The target is dynein regulation protein LC7 from a Syntrophobaceraceae bacterium: MDITLSKQQVDGITGILTSYLINPGVDCCLLIDRSGNLLISKGDPLSMDTSALAALTAANFGATEEIARLIGERNFTLLFHKGERENIHFSKVGEHLILITIFGHNVSLGLVRLKVEEAARGIVRLFETSG

The starting design is a minibinder of 79 residues: QSLLSQLSPSELAALEKTIKDHPEEFEEFKKAFGPRADGEPATEEFYMYNFFKFLMWEVEEYGENIEDAPEYIRDFYAQ

Backbone model:
């Protein structure tokens, strides 16, 4: 099912992404749903096609979850690609969302992983308190 | 159940020794991590647990290149 966010949810999520990821130095982050819809984009998209990235990421995330299941894993603990200029990290947010984080060499992967976990908890909490 | 109870006794000892030997690195970590996003208060236990996760993930990322890591990470690994 496609996700629709209220203005309050958008404002809250935007605040979390800005304070936890963008301000500390992440270049761009995208929050998408499992259908590949781009819900929120923050930071500098670096001329990338964010709609295409969202669609491809949703498909890839689903395929990666199935691969994990086939080898006896519940899920992979790190979904990450290292590029020459930019790195990209993928994380589940609750049951229905995926957070894409694009960052350079100025931020360590270890810190990104922690900041993403904390941001995800905050985002999930917003859905719980909006109910 | 406390966050630190999830660590084995040897893991907790390694974490505590790392903090004792490198207190300024732990303080810098707390500043970089910042407050909690879910509105819950950030306790010392919360920061210690996340510092442990950070150390484990940094060791994992360095892998065979661990000798290139900062001293506090190398010291944690050696334990």
């Amino acid at each position: 099912m496609d996700i629709t966010l209220s203005k309050q949810q958008v404002d809250g999520i935007t605040g979390i992404l800005t304070s936890y990821l963008i301000n500390p130095g992440v270049d761009c982050c995208l929050l998408i749903d499992r259908s590949g819809n781009l819900l929120i984009s923050k930071g500098d998209p670096l001329s990338m096609d964010t709609s295409a990235l969202a669609a491809l990421t949703a498909a890839n995330f689903g395929a990666t979850e199935e691969i994990a299941r086939l080898i006896g894993e519940r899920n992979f603990t790190l979904l990450f690609h290292k590029g020459e200029r930019e790195n990209i990290h993928f994380s589940k947010v609750g049951e229905h969302l995926i957070l894409i984080t694009i960052f350079g060499h100025n931020v360590s992967l270890g810190l990104v992983r922690l900041k993403v976990e904390e941001a995800a908890r905050g985002i999930v909490r917003l859905f719980e308190t909006s109910g | 159940q406390s966050l630190l109870s999830q660590l084995s006794p040897s893991e907790l000892a390694a974490l505590e020794k790392t903090i004792k030997d490198h207190p300024e690195e732990f303080e810098e970590f707390k500043k970089a991590f910042g407050p909690r996003a879910d509105g819950e208060p950030a306790t010392e236990e919360f920061y210690m647990y996340n510092f442990f996760k950070f150390l484990m993930w940094e060791v994992e990322e360095y892998g065979e290149n661990i000798e290139d890591a900062p001293e506090y990470i190398r010291d944690f690994y050696a334990q």

The site centers on a target helix running from Leu109 to Arg125. Gly110, Leu111 and Leu114 form a nonpolar patch, bordered by Arg113, Lys115, Glu117 and Glu118, with Arg121 and Arg125 farther along. The target's Tyr20, Lys82 and Ser108 complete the surface, which the binder meets with its second and third helices and the loop between them. Every binding verdict here comes from assessing a predicted interface, so structures and outcomes alike are computed, not measured.

Each trial mutates the working design, meaning the best one so far, and is judged against it.

Trial 1. Do Glu40Pro and Glu58Leu together compromise binding relative to the starting design?

Prediction: Yes, severely. In the starting model, binder Glu58 in the third helix hydrogen-bonds to the backbone of target Gly110, while loop residue Glu40 only grazes target Arg125. The mutant cannot be placed reliably on the target. Leucine's side chain cannot make that hydrogen bond, and proline may distort the loop, so either could be responsible. Neither is kept.

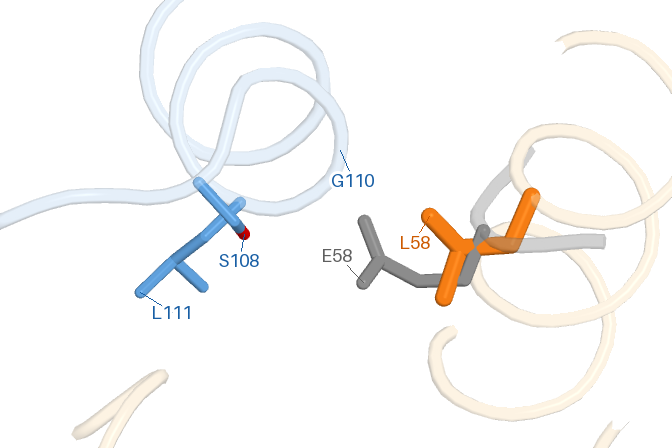
Glu58Leu, with the old side chain in gray, the new one in orange, and target Ser108, Gly110 and Leu111 in blue. These views use one predicted model apiece and draw its polar contacts as dashes; the text follows the consensus of the predictions, so the two can differ.

Trial 2. Do Leu15Val and His22Tyr reduce how well the binder holds onto the target?

Prediction: No, the modelled hold becomes firmer. Binder position 15 lies in the first helix and position 22 in a loop, and neither makes steady contact with the target before or after. Binder Phe33 gains packing against target Lys115, which hints at an indirect effect, but the contacts do not reveal which mutation helps. Both join the working design.

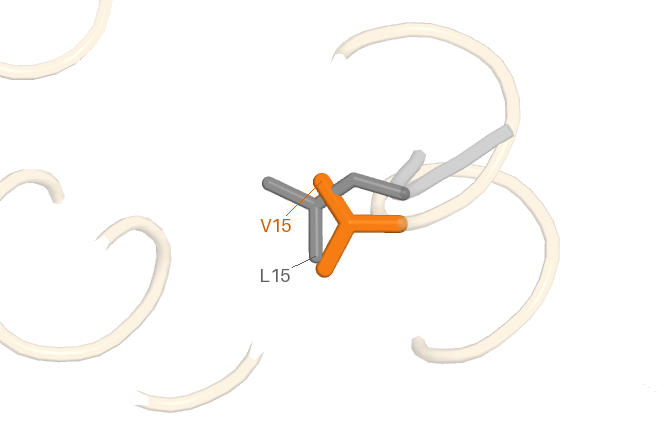
Leu15Val, with no target residue close enough to be drawn.

Trial 3. Does Glu61Arg tend to improve or spoil binding?

Prediction: It tends to spoil it. Binder Glu61, in the third helix, forms a salt bridge with target Lys82 and rests against target Leu109. Arginine merely brushes target Ser108 and Leu109. Reversing the charge beside a lysine probably explains the setback, which comes despite a new contact between binder Phe33 and target Leu111. Glu61 stays.

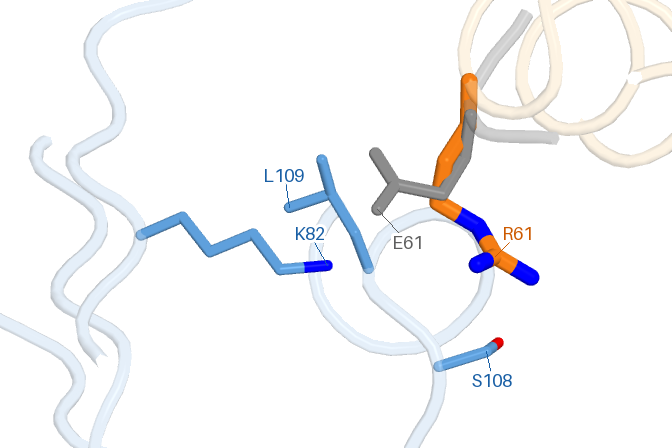
Glu61Arg beside target Lys82, Ser108 and Leu109.

Trial 4. What does Lys53Arg do to the interaction with the target?

Prediction: It tightens the modelled interaction. At this third-helix position, both side chains lie against target Leu114 and form a salt bridge with target Glu117. Arginine's broad guanidinium group may pair better with the carboxylate, though the contacts alone do not explain the gain. Indeed, binder Phe54 loses its packing with target Leu114, and binder Arg36 now sits near the like charge of target Arg121. Arg53 is carried forward.

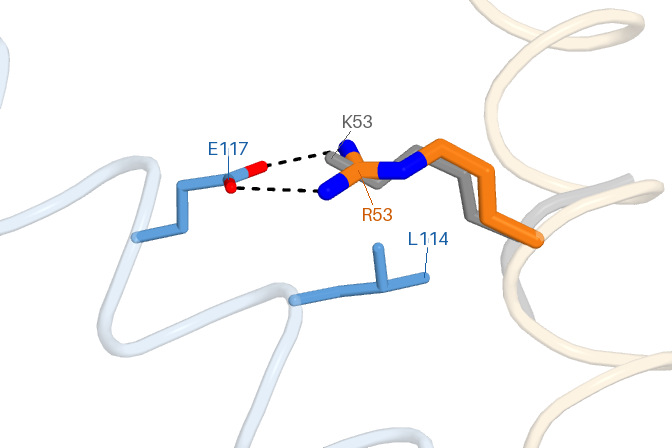
Lys53Arg beside target Leu114 and Glu117.

Trial 5. Is the Phe33Leu variant a weaker or stronger partner for the target?

Prediction: Stronger, it appears. Binder Phe33, in the second helix, touches target Leu114, Lys115 and Glu118. Leucine keeps just the Leu114 packing and the backbone hydrogen bond to Lys115, but its neighbors gain. Binder Ala32 meets target Leu111, binder Arg36 forms a salt bridge with target Glu118, and binder Asp38 settles against target Arg121. A smaller side chain may let this whole stretch sit more snugly. Leu33 enters the working design.

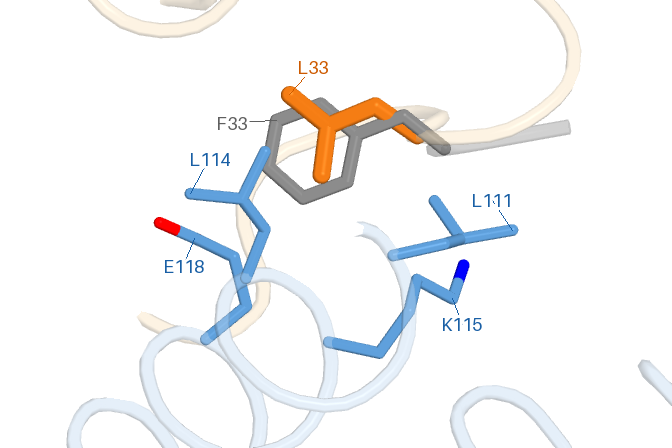
Phe33Leu among target Leu111, Leu114, Lys115 and Glu118.

Trial 6. What does Asn50Val do to binding?

Prediction: It greatly weakens computed binding. Both residues contact target Leu114 from the third helix, but with valine, binder Ala32 loses its packing against target Leu111, as does binder Phe46 against target Glu118. Valine branches close to the backbone and is nonpolar, and either trait could disturb the local fit. Asn50 stays.

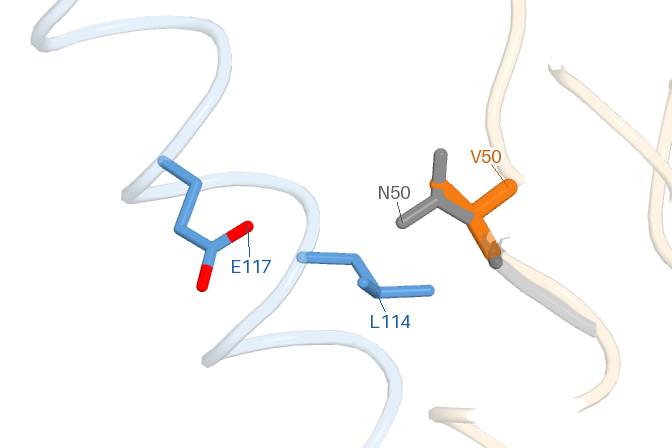
Asn50Val beside target Leu114 and Glu117.

Trial 7. Do Leu33Phe and Glu40Lys compromise binding relative to the working design?

Prediction: Yes, by a wide margin. Binder Glu40 forms a salt bridge with target Arg125 in the working design, whereas lysine finds no steady partner. The restored phenylalanine again lies against target Lys115, while binder Arg36 loses its bridge to target Glu118 and binder Asp38 leaves target Arg121. Trial 5 already favored leucine, so the charge reversal cannot be given all the blame. Both mutations are dropped.

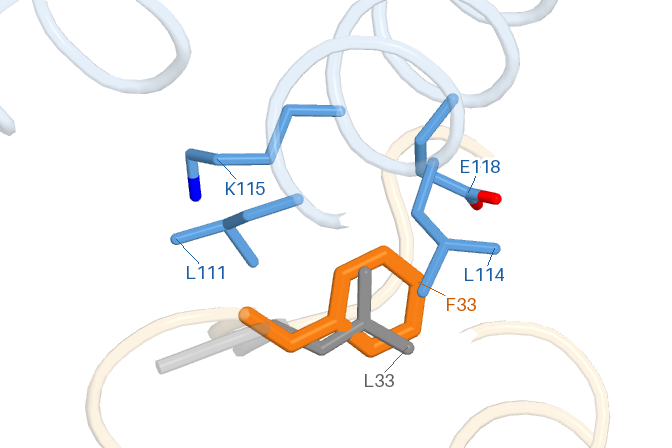
Leu33Phe among target Leu111, Leu114, Lys115 and Glu118.

Trial 8. Does Arg53Ser reduce the binder's hold on the target?

Prediction: Yes, the expected hold is much reduced. The salt bridge to target Glu117 disappears, leaving serine in only glancing contact with target Leu114. With no other contact changes apparent, the lost charge pair is the likely cause. Arg53 remains.

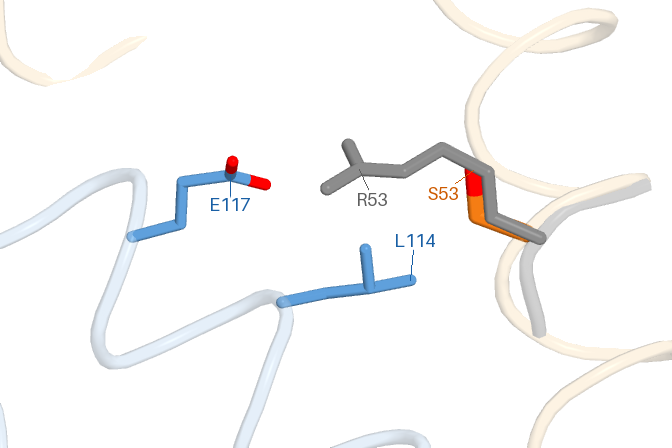
Arg53Ser beside target Leu114 and Glu117.

Trial 9. Is Arg36Ile likely to improve or spoil binding?

Prediction: It is likely to spoil it badly. This binder loop position keeps its backbone hydrogen bond to target Tyr20, but isoleucine cannot form the salt bridge with target Glu118. Binder Asp38 also shifts its packing from target Arg121 to Arg125 and loses its backbone hydrogen bond to the latter. Arginine seems worth having despite its closeness to target Arg121, and it stays.

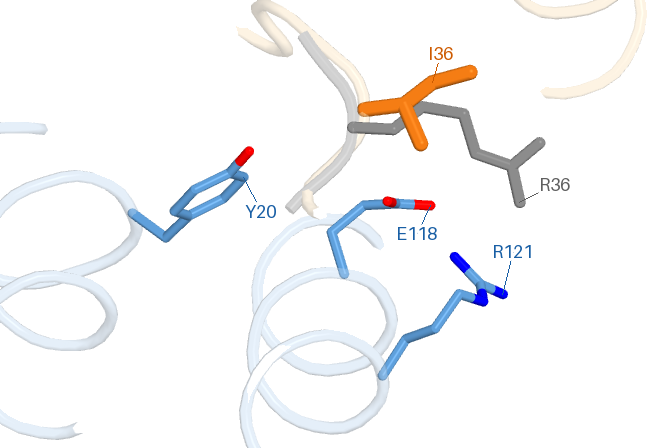
Arg36Ile near target Tyr20, Glu118 and Arg121.

Trial 10. How does Arg53Trp affect the interaction?

Prediction: It loosens the modelled interaction sharply. Tryptophan gives up the bridge to target Glu117 and makes no lasting contact of its own, and binder Arg36 loses its bridge to target Glu118 too. A small and a large neutral residue have now both fared poorly here, suggesting that positive charge matters more than bulk. The working design keeps arginine.

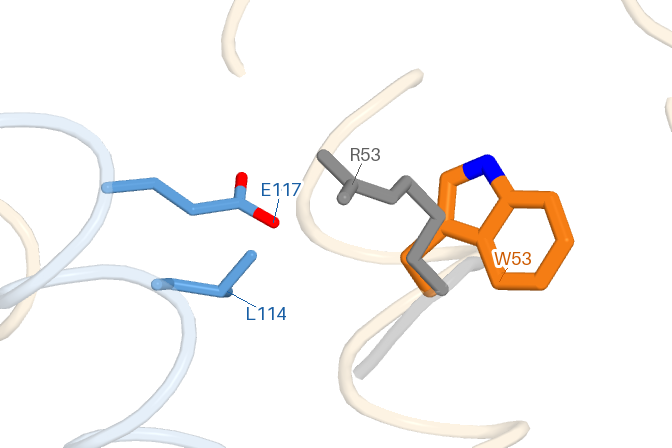
Arg53Trp beside target Leu114 and Glu117.

Trial 11. Does Phe54Tyr make the binder a weaker or stronger partner?

Prediction: Apparently neither. From the third helix, either ring covers target Gly110 and Leu111. Glycine has no side chain, so it leaves room for a flat ring to approach the target helix. The added hydroxyl seems to be tolerated without finding a partner on the target. Phe54 is retained.

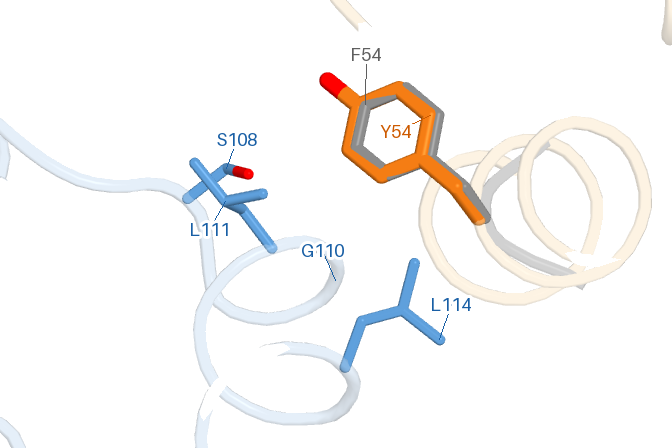
Phe54Tyr near target Ser108, Gly110, Leu111 and Leu114.

Trial 12. What do Arg36Pro and Trp57Tyr do to binding?

Prediction: They weaken computed binding. Proline preserves the loop's backbone hydrogen bond to target Tyr20 but forfeits the bridge to target Glu118. In the third helix, tyrosine touches target Gly110, Arg113 and Leu114, just as tryptophan does. Nearby, binder Arg53 replaces Asn50 against target Leu114, and binder Glu60 gains a bridge to target Arg113. Losing Arg36 is a plausible cause given trial 9, but the smaller ring may also matter. Neither mutation is kept.

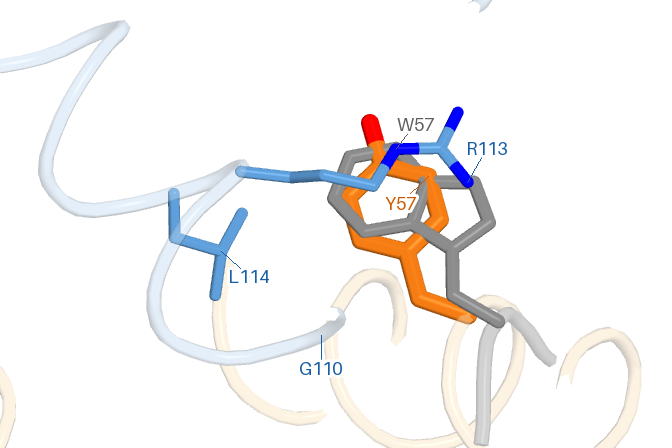
Trp57Tyr beside target Gly110, Arg113 and Leu114.

Trial 13. Does Trp57Gln compromise binding?

Prediction: Yes, heavily. Glutamine still reaches target Gly110 and Arg113 but no longer covers Leu114. Binder Asn50 also loses that leucine, and binder Ala37 loses its backbone hydrogen bond to target Glu118. New contacts from binder Arg53 to target Leu114 and binder Glu60 to target Arg113 do not compensate. This patch probably needs a broad aromatic surface, and Trp57 stays.

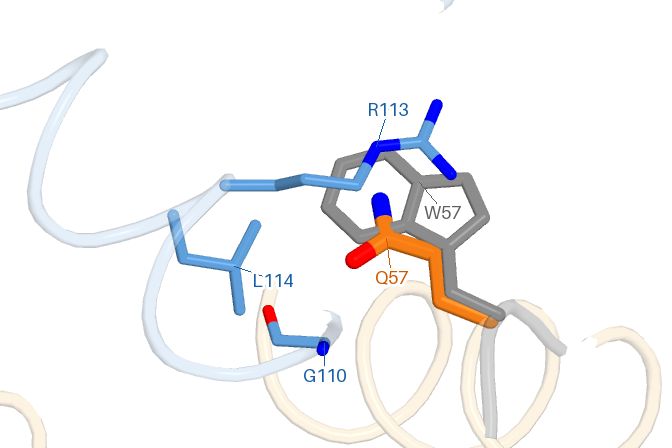
Trp57Gln beside target Gly110, Arg113 and Leu114.

Trial 14. Does Phe54Arg lessen the binder's grip on the target?

Prediction: Yes, the modelled grip is reduced. Arginine stays against target Gly110 and adds a hydrogen bond to target Ser108, but gives up target Leu111. Along the same binder helix, Glu58 loses its hydrogen bond to target Gly110, and Glu61 its bridge to target Lys82. The new polar contact seems a poor trade for a ring that fits the patch, so Phe54 remains.

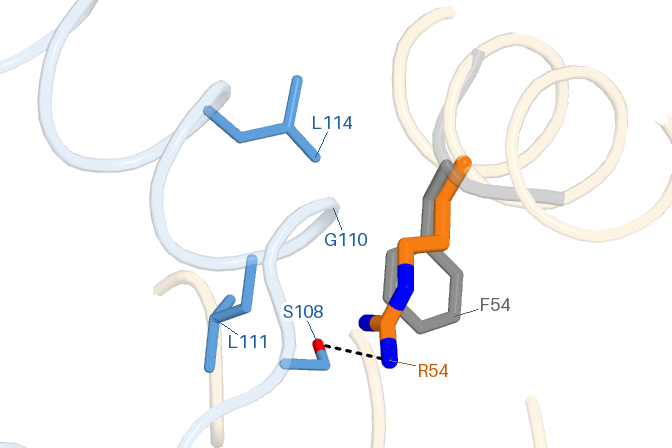
Phe54Arg near target Ser108, Gly110, Leu111 and Leu114.

Trial 15. Do Phe46His and Glu61Arg tend to improve or spoil binding?

Prediction: They tend to spoil it. Binder Phe46, in the third helix, rests against target Glu118, which histidine hardly reaches. Arginine at position 61 again exchanges the bridge to target Lys82 for faint contact with target Ser108 and Leu109. Because Glu61Arg was unfavorable alone, this pair says little about histidine. Both are discarded.

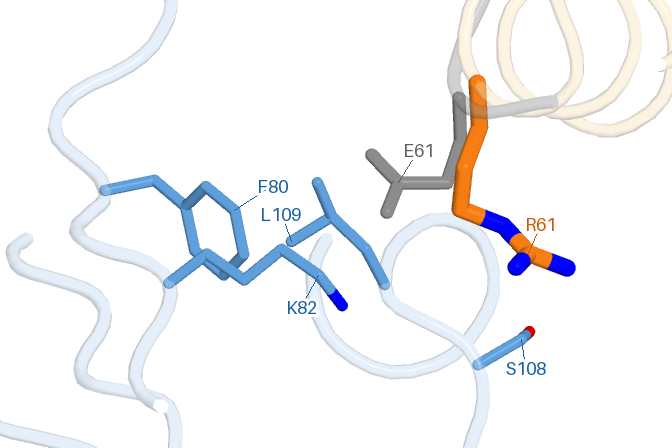
Glu61Arg near target Phe80, Lys82, Ser108 and Leu109.

Trial 16. What does Ala37Tyr do to the interaction?

Prediction: It loosens the computed interaction. Binder Ala37 nestles against target Tyr20 and Glu118 and makes backbone hydrogen bonds to both. Tyrosine keeps those bonds but packs against target Ile16 and Gly122 instead. Binder Glu40 gains packing with target Arg125, while binder Asp38 and Phe46 lose theirs with target Arg121 and Glu118, respectively. The extra bulk may nudge the loop out of position. Alanine stays.

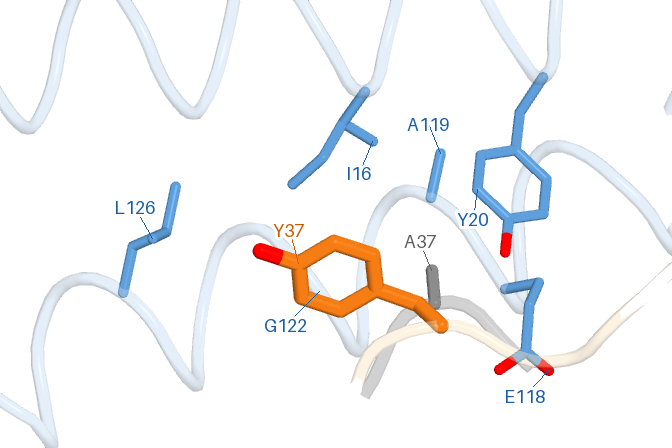
Ala37Tyr among target residues including Ile16, Tyr20, Glu118 and Gly122.

Trial 17. Is the variant with Glu58Asn and Glu61Leu a weaker or stronger partner?

Prediction: Far weaker, it appears. Binder Glu58 hydrogen-bonds to target Ser108 and the backbone of target Gly110, while binder Glu61 pairs with target Lys82. Neither replacement keeps a steady contact. This end of the third helix probably loses its polar anchoring, though each mutation's share is unknown. Both glutamates remain.

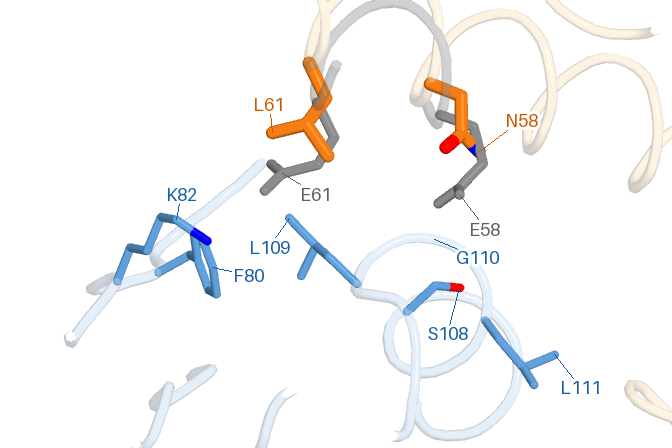
Glu58Asn and Glu61Leu near target residues including Lys82, Ser108, Leu109 and Gly110.

Trial 18. What does Asn50Ser do to binding?

Prediction: Nothing notable; modelled binding holds steady. Serine touches target Leu114 as asparagine does. Valine kept that contact too yet fared far worse, so a small polar side chain without valine's branching may be what suits this spot. The working design keeps Asn50.

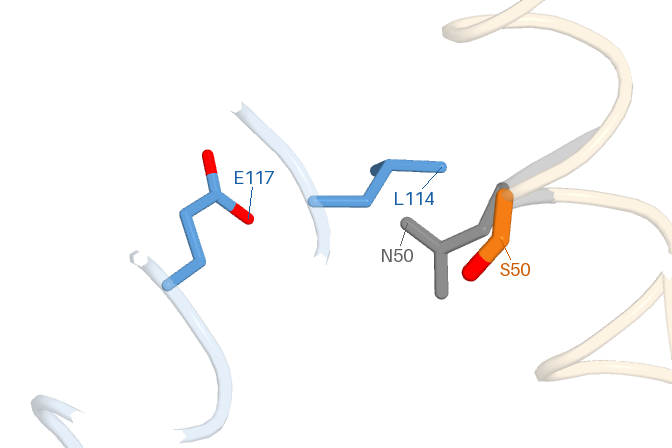
Asn50Ser beside target Leu114 and Glu117.

The best design overall comes from trial 5. It carries Leu15Val, His22Tyr, Phe33Leu and Lys53Arg, and is predicted to bind far better than the start, with a confidently modelled interface.

Its sequence is: QSLLSQLSPSELAAVEKTIKDYPEEFEEFKKALGPRADGEPATEEFYMYNFFRFLMWEVEEYGENIEDAPEYIRDFYAQ

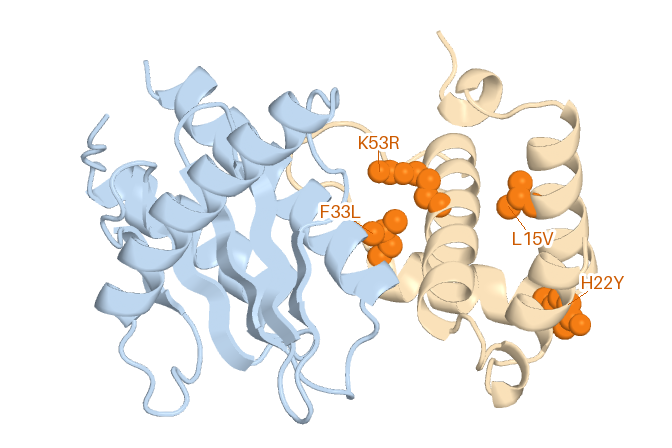
The whole final complex, with the target in pale blue, the binder in pale orange, and side chains that differ from the start as orange spheres.

So what does this target want from a binder? The predictions favor nonpolar cover over target Gly110, Leu111 and Leu114. On the binder, that means tryptophan at position 57, phenylalanine or tyrosine at 54, and leucine in preference to phenylalanine at 33. Small residues suit the nearby positions, with alanine at 37 in the loop that hydrogen-bonds to target Tyr20, and asparagine or serine at 50. Binder Val15 and Tyr22 are favored as a pair, without any steady target contact.

Around that patch, the predictions favor complementary charges: binder Arg53 for target Glu117, binder Arg36 for target Glu118, and binder Glu61 for target Lys82. Binder Glu58, by target Ser108 and Gly110, and binder Glu40, by target Arg125, also look worth keeping, although they were only changed alongside other residues. The models argue against removing or reversing these charges, replacing the rings at 54 and 57 with flexible polar side chains, putting valine at 50, or crowding position 37 with a large ring.